Designing a minibinder against a Hyphomicrobiales nodulation protein

The surface that this binder covers is formed by leucine-rich helices and their neighbouring loops, with several charged side chains among them. It belongs to a nodulation protein from Hyphomicrobiales. Every structure and outcome here is computed, and none has been confirmed by experiment.

Target sequence: MLQLQKTPRLQERLVELLLGSELVLKGSSWGRGALLGHDPHRAALLAGGIWHARSVLKLVSKHDLAPLIGNIGAEAHAFAIRHVSSAVETQLIVDPEQLSQRIAHDGYACLGAFLKRASELDRTRVLLCLPVGTAAESPAAEHHKAAGQLMSLVMTHLAAETRPA

Starting binder, 82 residues: SESELEKLLKQILYHAKKNPDVHKYVKEIAEKLIEEVEKSKKNSKSSKEKKKQIQKIKKFWDYDPESLAKALWLFAEIFDED

Co-folded model of the target and the binder:
């Protein structure tokens, strides 16, 4: 039986080249201009957290917080709280599993809308590193309206992590 | 369970079917990987045979997205032989 699962080197190298984190492809500014080498899934969760920050703020019990933080991570949770004034969604979602799903959905949609500002190549390179069929492929008008502001906050946050305060 | 390489190749197939520019740029990435492999194994006794295999694989990159995905799978066998 073939043992290819033990050696993910090609996949890791493909992801590095697709994101452009340490390499520049000939004739391309891929990754360095779009996401500056950061993980697109992480960026999506940060954006979705802000989008739904009013709901995030309302979940305070241990029973609600544990599944929310387990699903989106402590970083996205704290980031959403910090930026609640930039929240987009006004309808409150009280179920932490449903809220997590909406955060991911609207976060991916914001990322997708933001990527429309990049070249088609840069957009496609990010999409190749995401699950098939996410909302990043089909953002709605409301995501396009808000993506610039939300993704600017996300990118500022990510850039601060690569530099000492 | 499905390997991370298999998941990535399915993503490549999916997007290359929708956008010919994806097909083109995945080929460019693969060519970069081939250059890296050739440099790291320049003095290997099997270098001549691997170069022949790589040339055969490159003949099929342009046919369709399925051929592109299969070519990348076969290239991974060459790349991971170390």
């Amino acid at each position: 039986m073939l043992q290819l699962q033990k050696t993910p080197r090609l996949q890791e190298r493909l992801v590095e080249l697709l994101l452009g984190s340490e390499l520049v492809l000939k004739g391309s500014s891929w990754g360095r201009g779009a996401l500056l080498g950061h993980d697109p899934h992480r960026a999506a969760l940060l954006a979705g957290g802000i989008w739904h920050a009013r709901s995030v703020l309302k979940l305070v019990s241990k029973h609600d917080l544990a599944p929310l933080i387990g699903n989106i991570g402590a970083e996205a949770h704290a980031f959403a709280i910090r930026h609640v004034s930039s929240a987009v969604e006004t309808q409150l979602i009280v179920d932490p599993e449903q809220l997590s799903q909406r955060i991911a959905h609207d976060g991916y949609a914001c990322l997708g809308a933001f990527l429309k500002r990049a070249s088609e190549l840069d957009r496609t390179r990010v999409l190749l590193c995401l699950p098939v069929g996410t909302a990043a492929e089909s953002p709605a008008a409301e995501h396009h309206k808000a993506a610039g502001q939300l993704m600017s906050l996300v990118m500022t946050h990510l850039a601060a992590e690569t530099r000492p305060a | 369970s499905e390997s991370e390489l298999e998941k990535l190749l399915k993503q490549i197939l999916y997007h290359a079917k929708k956008n010919p520019d994806v097909h083109k740029y995945v080929k460019e990435i693969a060519e970069k990987l081939i250059e890296e492999v050739e440099k790291s194994k320049k003095n290997s006794k099997s270098s001549k045979e691997k170069k022949k295999q790589i040339q055969k694989i490159k003949k099929f990159w342009d046919y369709d997205p399925e051929s592109l995905a299969k070519a990348l799978w076969l290239f991974a066998e060459i790349f991971d032989e170390d």

The binder initially meets the target mainly through helices 1, 2 and 4. Each step makes several replacements in the parent sequence, meaning the best design so far, and is compared with that parent. Residues belong to the binder unless marked as the target's.

1. What does I12→K + I29→Q do? Predicted affinity is lower, so the parent sequence stays. In the parent, I29 in helix 2 rests against target L17 and L18, while I12 in helix 1 grazes target L128. The variant cannot be placed reliably, but polar side chains are plausibly poor partners for these leucines.

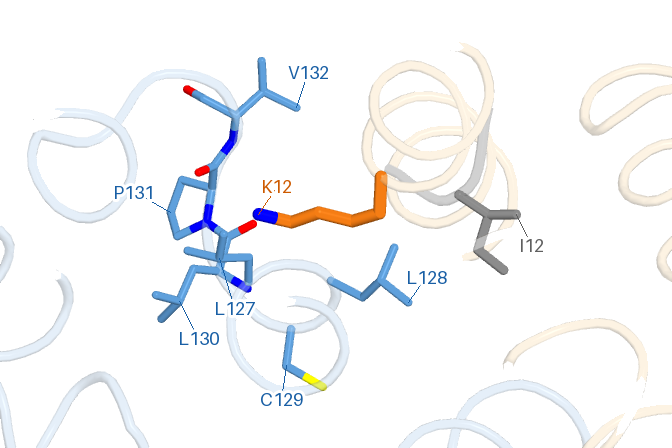
I12→K overlaid on the parent's pose near target residues L127 to V132, with the old side chain gray, the new one orange and the target's residues blue. Only one of the repeated predictions is pictured each time, with dashes for its possible hydrogen bonds; the text counts only contacts that most of the models share.

2. How does E4→A + L72→I fare? It is predicted to be harmless, but brings no gain and is not kept. Neither E4 in helix 1 nor L72 in helix 4 has a steady partner beforehand. Afterwards A4 only brushes target Q11, and I72 target L14.

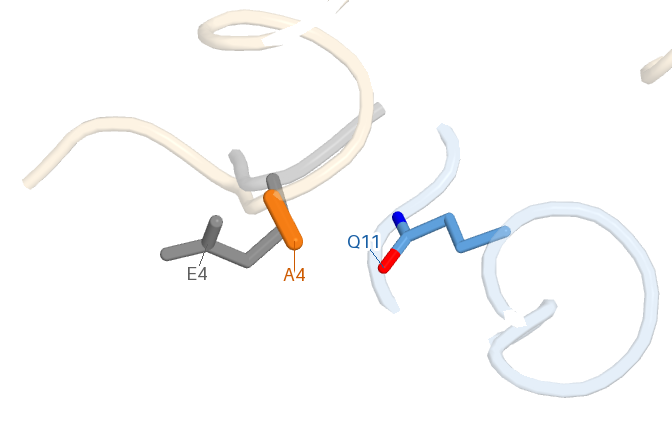
E4→A beside target Q11.

3. What follows from L5→R + E36→A + F79→Y? Predicted binding is weaker. In the parent, L5 lightly touches target Q11, E36 forms a salt bridge with target R13, and F79 lies against target L10. Alanine cannot keep that charge pair, which is one possible cause, although the variant has no dependable pose to check.

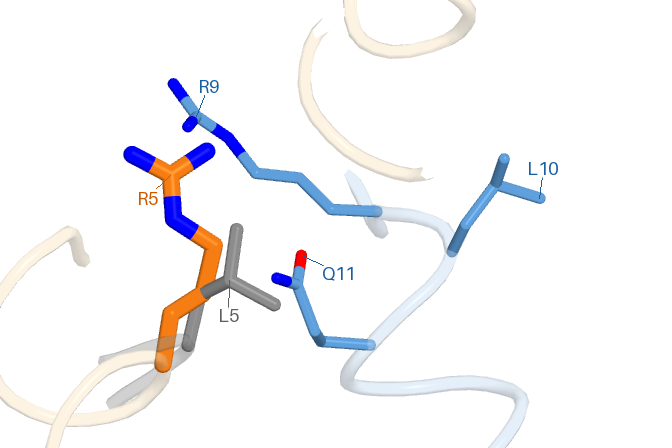
L5→R near target R9, L10 and Q11.

4. Does Q11→N + I12→A + S47→A change anything? Predicted affinity is about the same, and the parent sequence remains. In helix 1, Q11 hydrogen-bonds to the backbone of target L130 and touches target P131, whereas the shorter N11 bonds to the backbones of target L128 and L130. Position 12 still skims target L128, and position 47 in helix 3 has no steady partner. Elsewhere, D21 gains contact with target E120, and Y25 with target L17 and L18, without a net benefit.

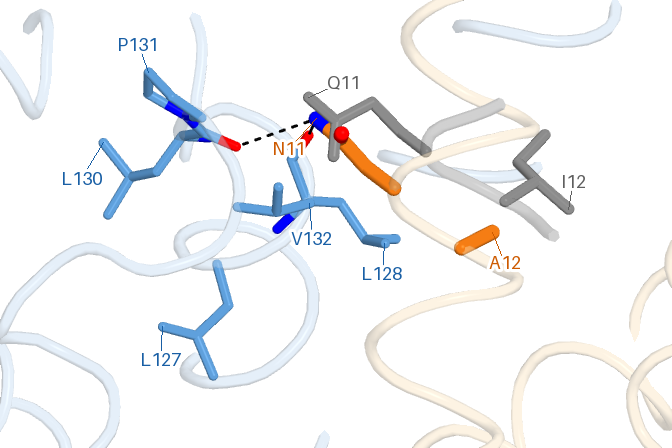
Q11→N + I12→A near target L128, L130 and P131.

5. What about Q11→N + K52→A + A69→T? Predicted affinity is higher, and this becomes the parent sequence. N11 again bonds to the backbones of target L128 and L130, and now also leans on target V132. Positions 52 and 69, in helices 3 and 4, make no steady target contact before or after. Since step 4 also contains N11, the contacts do not fully explain the gain.

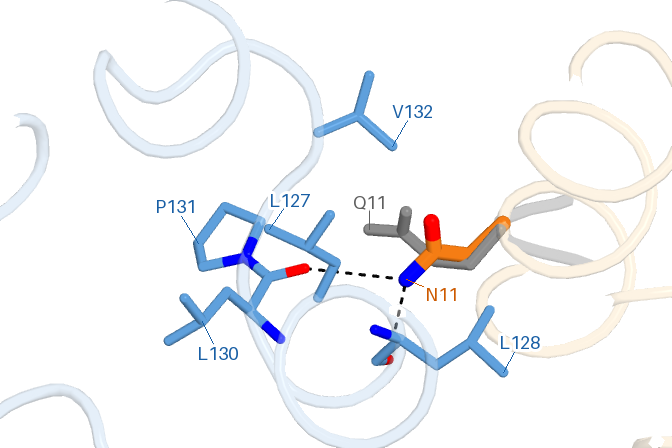
Q11→N beside target L128, L130 and V132.

6. How does the design respond to N11→Y + L33→I? Predicted binding is much weaker, and no reliable pose emerges. Tyrosine removes the small amide that bonds to the backbones of target L128 and L130. In helix 2, L33 sits among target L10, R13, L14 and L17, where isoleucine's branch near the backbone may fit less well. Either replacement could be responsible.

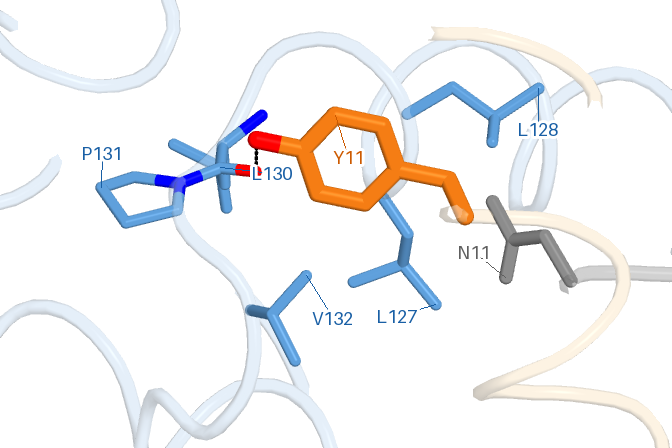
N11→Y near target L128, L130 and V132.

7. What is the effect of L8→I + Y25→K? The pair is predicted to be very harmful. In the parent, L8 in helix 1 contacts target Q11 and L14. Y25 in helix 2 spans two target segments, bonding to the backbone of target L18 while lying against target L121, R125 and L128. Lysine lacks that broad ring and might be repelled by the arginine, though the variant's placement is uncertain.

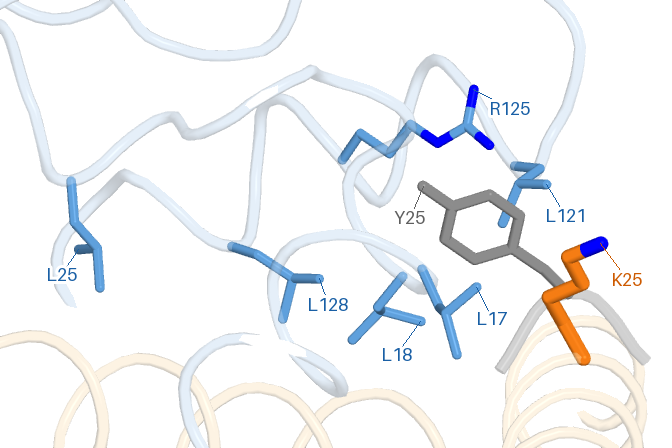
Y25→K among target L18, L121, R125 and L128.

8. Where does V22→H + L33→M lead? Predicted affinity is far lower. In the parent's helix 2, V22 touches target T124 and L33 fills the patch around target L14. Histidine is larger and more polar than valine, and methionine is more flexible than leucine. Both could disturb the fit, but there is no trustworthy pose to show how.

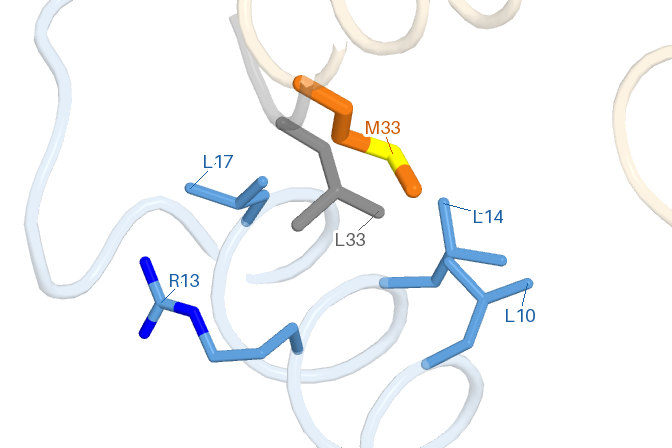
L33→M overlaid on the parent's pose, with target L10, R13, L14 and L17.

9. What happens with N11→Y + Y14→R + L33→M? Predicted binding is much weaker, and the arrangement of the complex is unresolved. In the parent's helix 1, Y14 rests on target V132 and E137 and hydrogen-bonds to the latter. Arginine could in principle pair with that glutamate, but it gives up the ring. Its own effect is unclear, because both accompanying replacements appear in earlier large losses.

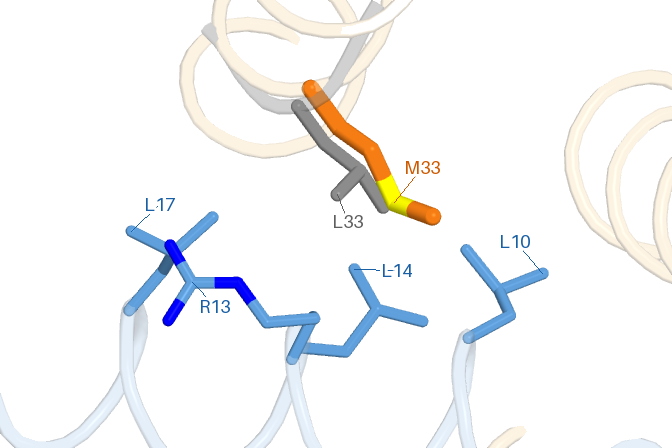
L33→M superimposed on the parent's pose near target L10, R13, L14 and L17.

10. How does E4→R + L5→E + N11→M compare with its parent? Its predicted affinity is far lower. In the parent, E4 touches target Q11 and L5 makes a backbone hydrogen bond with it. The replacements rearrange the charges early in helix 1 and remove N11's bonds to the target backbone. With no credible new pose, these effects cannot be separated.

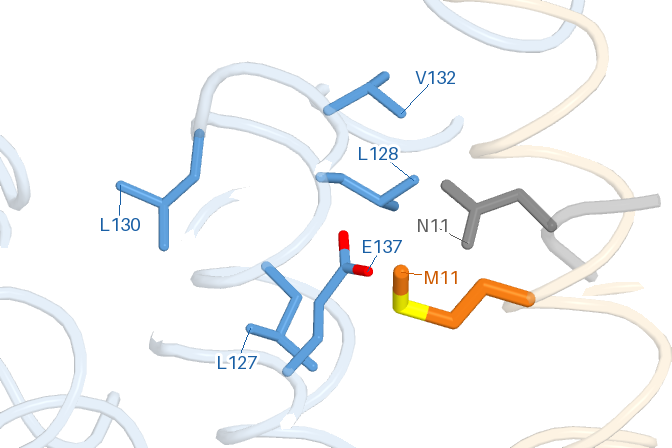
N11→M near target L128, L130 and V132.

11. What does L33→K + F75→W bring? It is predicted to be strongly harmful, and the binder finds no settled position. In the parent, both L33 and helix 4's F75 contact target L10. Lysine would put a positive charge among the target's leucines and beside its R13, a likely penalty, while tryptophan may crowd the same area.

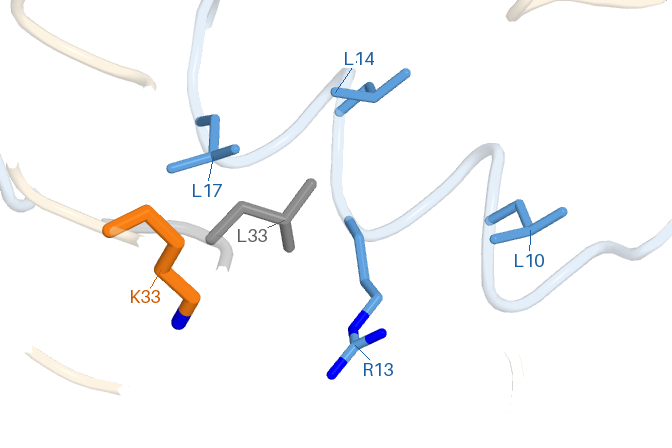
L33→K among target L10, R13, L14 and L17.

12. How does N19→S + L72→K + F79→R turn out? Predicted binding is far weaker. In the parent, loop residue N19 hydrogen-bonds to target E120, L72 grazes target L10, and F79 lies against target R9 and L10. Serine may be too short for that bond, and two new positive charges may suit an arginine and a leucine poorly. The variant's pose is too uncertain to confirm either idea.

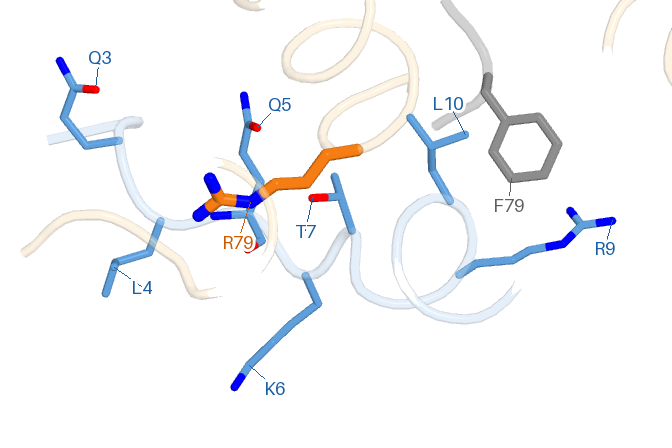
F79→R overlaid on the parent's pose near target T7, R9 and L10.

13. What comes of D21→A + L33→F + Y63→L? The set is predicted to be helpful and gives the new parent sequence. F33 keeps leucine's partners, target L10, R13, L14 and L17, and may cover them more fully. A21 settles against target E120, which D21 only brushed, perhaps because repulsion between the acids is gone. Position 63 has no steady target contact. Elsewhere, E4, I12 and Y25 gain target V15, L18 and T124 respectively, while H15 loses target L127 and L128, and F75 loses target L10. No single replacement can take the credit.

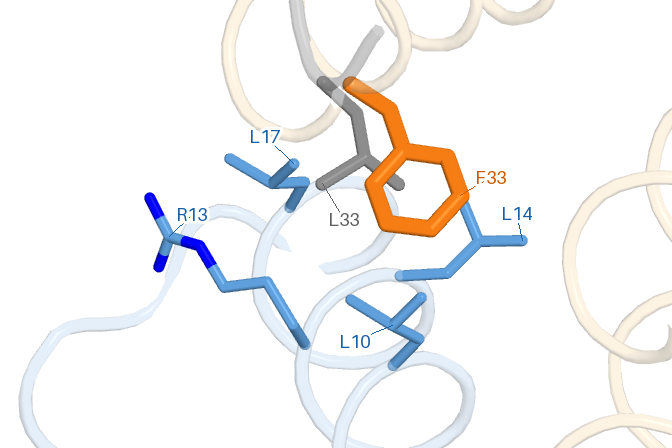
L33→F with the old binder laid onto the new pose, beside target L10, R13, L14 and L17.

14. What results from N11→Q + W73→F + D80→E? Predicted affinity is lower. The binder's Q11 keeps the bond to the backbone of target L130 but loses target V132. In helix 4, F73 scarcely reaches target Q11, on which tryptophan rested. E80 still touches target P8 and L10, but its backbone partners shift from target L10 and Q11 to target R9 and L10. These small changes in reach may add up.

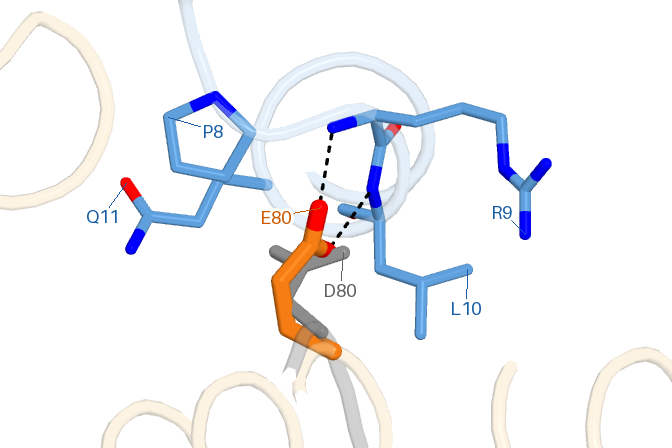
D80→E beside target P8, R9, L10 and Q11.

15. How does Y14→M + F33→T perform? Predicted binding is much weaker. M14 loses tyrosine's packing and hydrogen bond with target E137 and only skims target V132. T33 keeps target L10 and R13 but loses target L14 and L17. The binder shifts: H15 trades target E137 for contacts with target L127, L130 and V132, E4 leaves target V15, and K18 loses its salt bridge to target E137. The two rings may together help hold the parent in place.

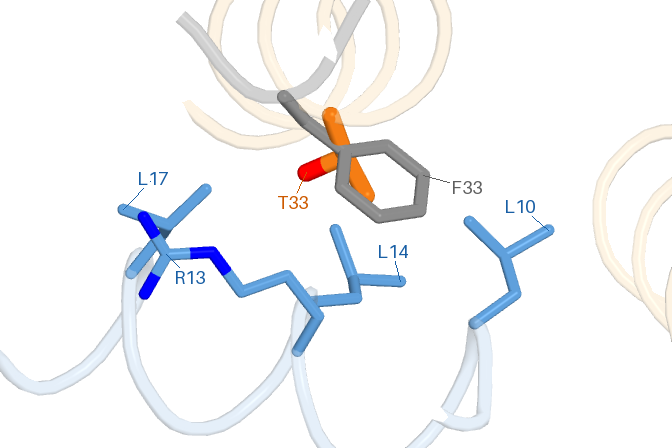
F33→T near target L10, R13, L14 and L17.

16. What does N11→I + F33→Y produce? Predicted affinity is higher, and both replacements pass into the parent sequence. I11 gives up the bond to the backbone of target L130 and nestles against target L128 and V132, suggesting that nonpolar contact can serve here too. Y33 keeps target L10, L14 and L17, loses target R13, and adds a hydrogen bond to the backbone of target L10. H15 regains target L127, while E4 loses target V15. Either replacement, or both, may supply the gain.

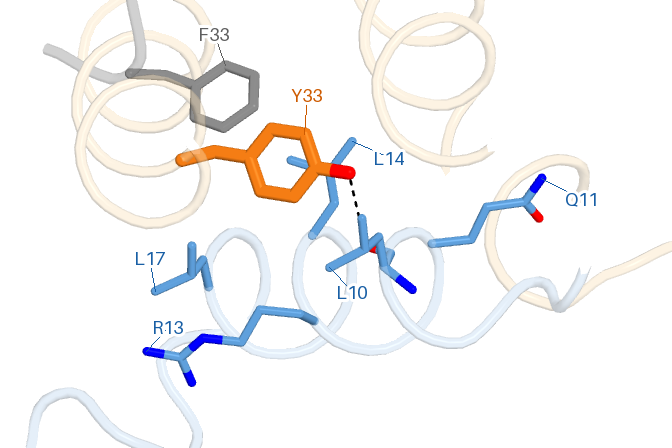
F33→Y among target L10, R13, L14 and L17.

17. What is the outcome of L5→E + E28→F + Y33→T? Predicted affinity is far lower. E5 keeps target Q11 and V15 but exchanges target L14 for target L4. T33 touches target R13, L14 and L17, yet loses both the packing and the bond at target L10. Position 28 in helix 2 newly reaches target W30, and helix 4 picks up target L2 and L4, but these additions do not compensate. As in step 15, threonine may be too small for position 33.

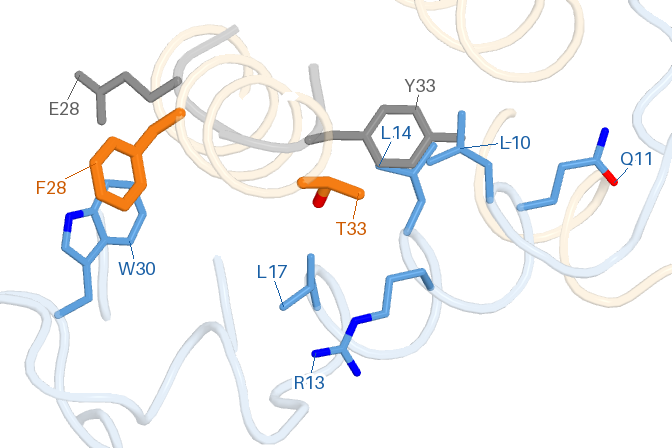
Y33→T + E28→F with target L10, R13, L14, L17 and W30.

18. How does L8→V + I29→L + L72→F affect the design? It is predicted to be very harmful, leaving no dependable pose. In the parent, L8 contacts target V15, L18 and L19, I29 contacts target L17 and L18, and L72 contacts target L14. All three stay nonpolar, so the loss suggests that size and shape matter along this target helix.

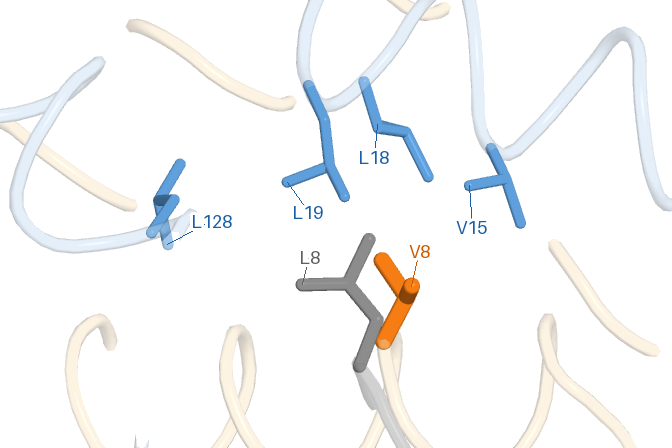
L8→V near target V15, L18, L19 and L128.

The best design overall comes from step 16, and its predicted binding is far stronger than the starting binder's, with a confidently modelled interface. Relative to the start, it carries Q11→I + D21→A + L33→Y + K52→A + Y63→L + A69→T.

Final binder: SESELEKLLKIILYHAKKNPAVHKYVKEIAEKYIEEVEKSKKNSKSSKEKKAQIQKIKKFWDLDPESLTKALWLFAEIFDED

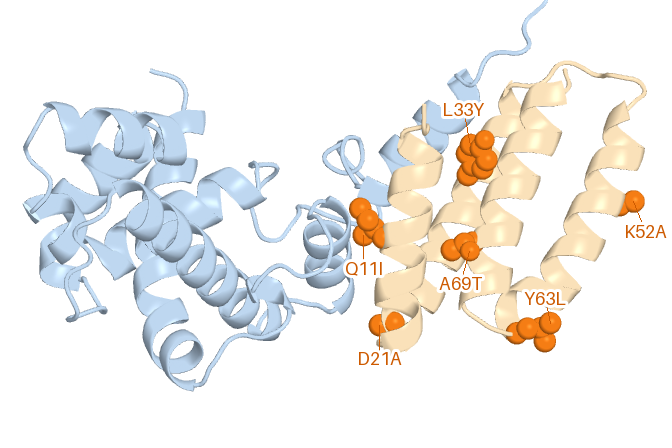
The whole final complex, with the target pale blue, the binder pale orange and the side chains that differ from the start as orange spheres.

The predictions favor a closely fitted nonpolar face against the target helix running from L10 to L19. Binder L5, L8, I12, V26, I29, Y33, V37 and L72 supply it. At position 33 the better designs carry an aromatic ring, with tyrosine also able to bond to the target backbone. At position 11 they carry a compact side chain, either asparagine bonding to the target backbone or, in the best design, isoleucine against target L128 and V132.

Around that core, the favored design keeps Y25 bridging target L18 and the target helix from L121 to L128, with small A21 and V22 against target E120 and T124. Y14, H15 and K18 gather around target E137, and acidic E36 pairs with target R13.

The predictions disfavor new charges facing the target's leucines, loss of the rings at 14 and 25, tyrosine or methionine at 11, and threonine, lysine, methionine or isoleucine at 33. Even nonpolar swaps at 8, 29 and 72 are costly when made together. Because every step combines replacements, each of these preferences is an inference from the combinations tried.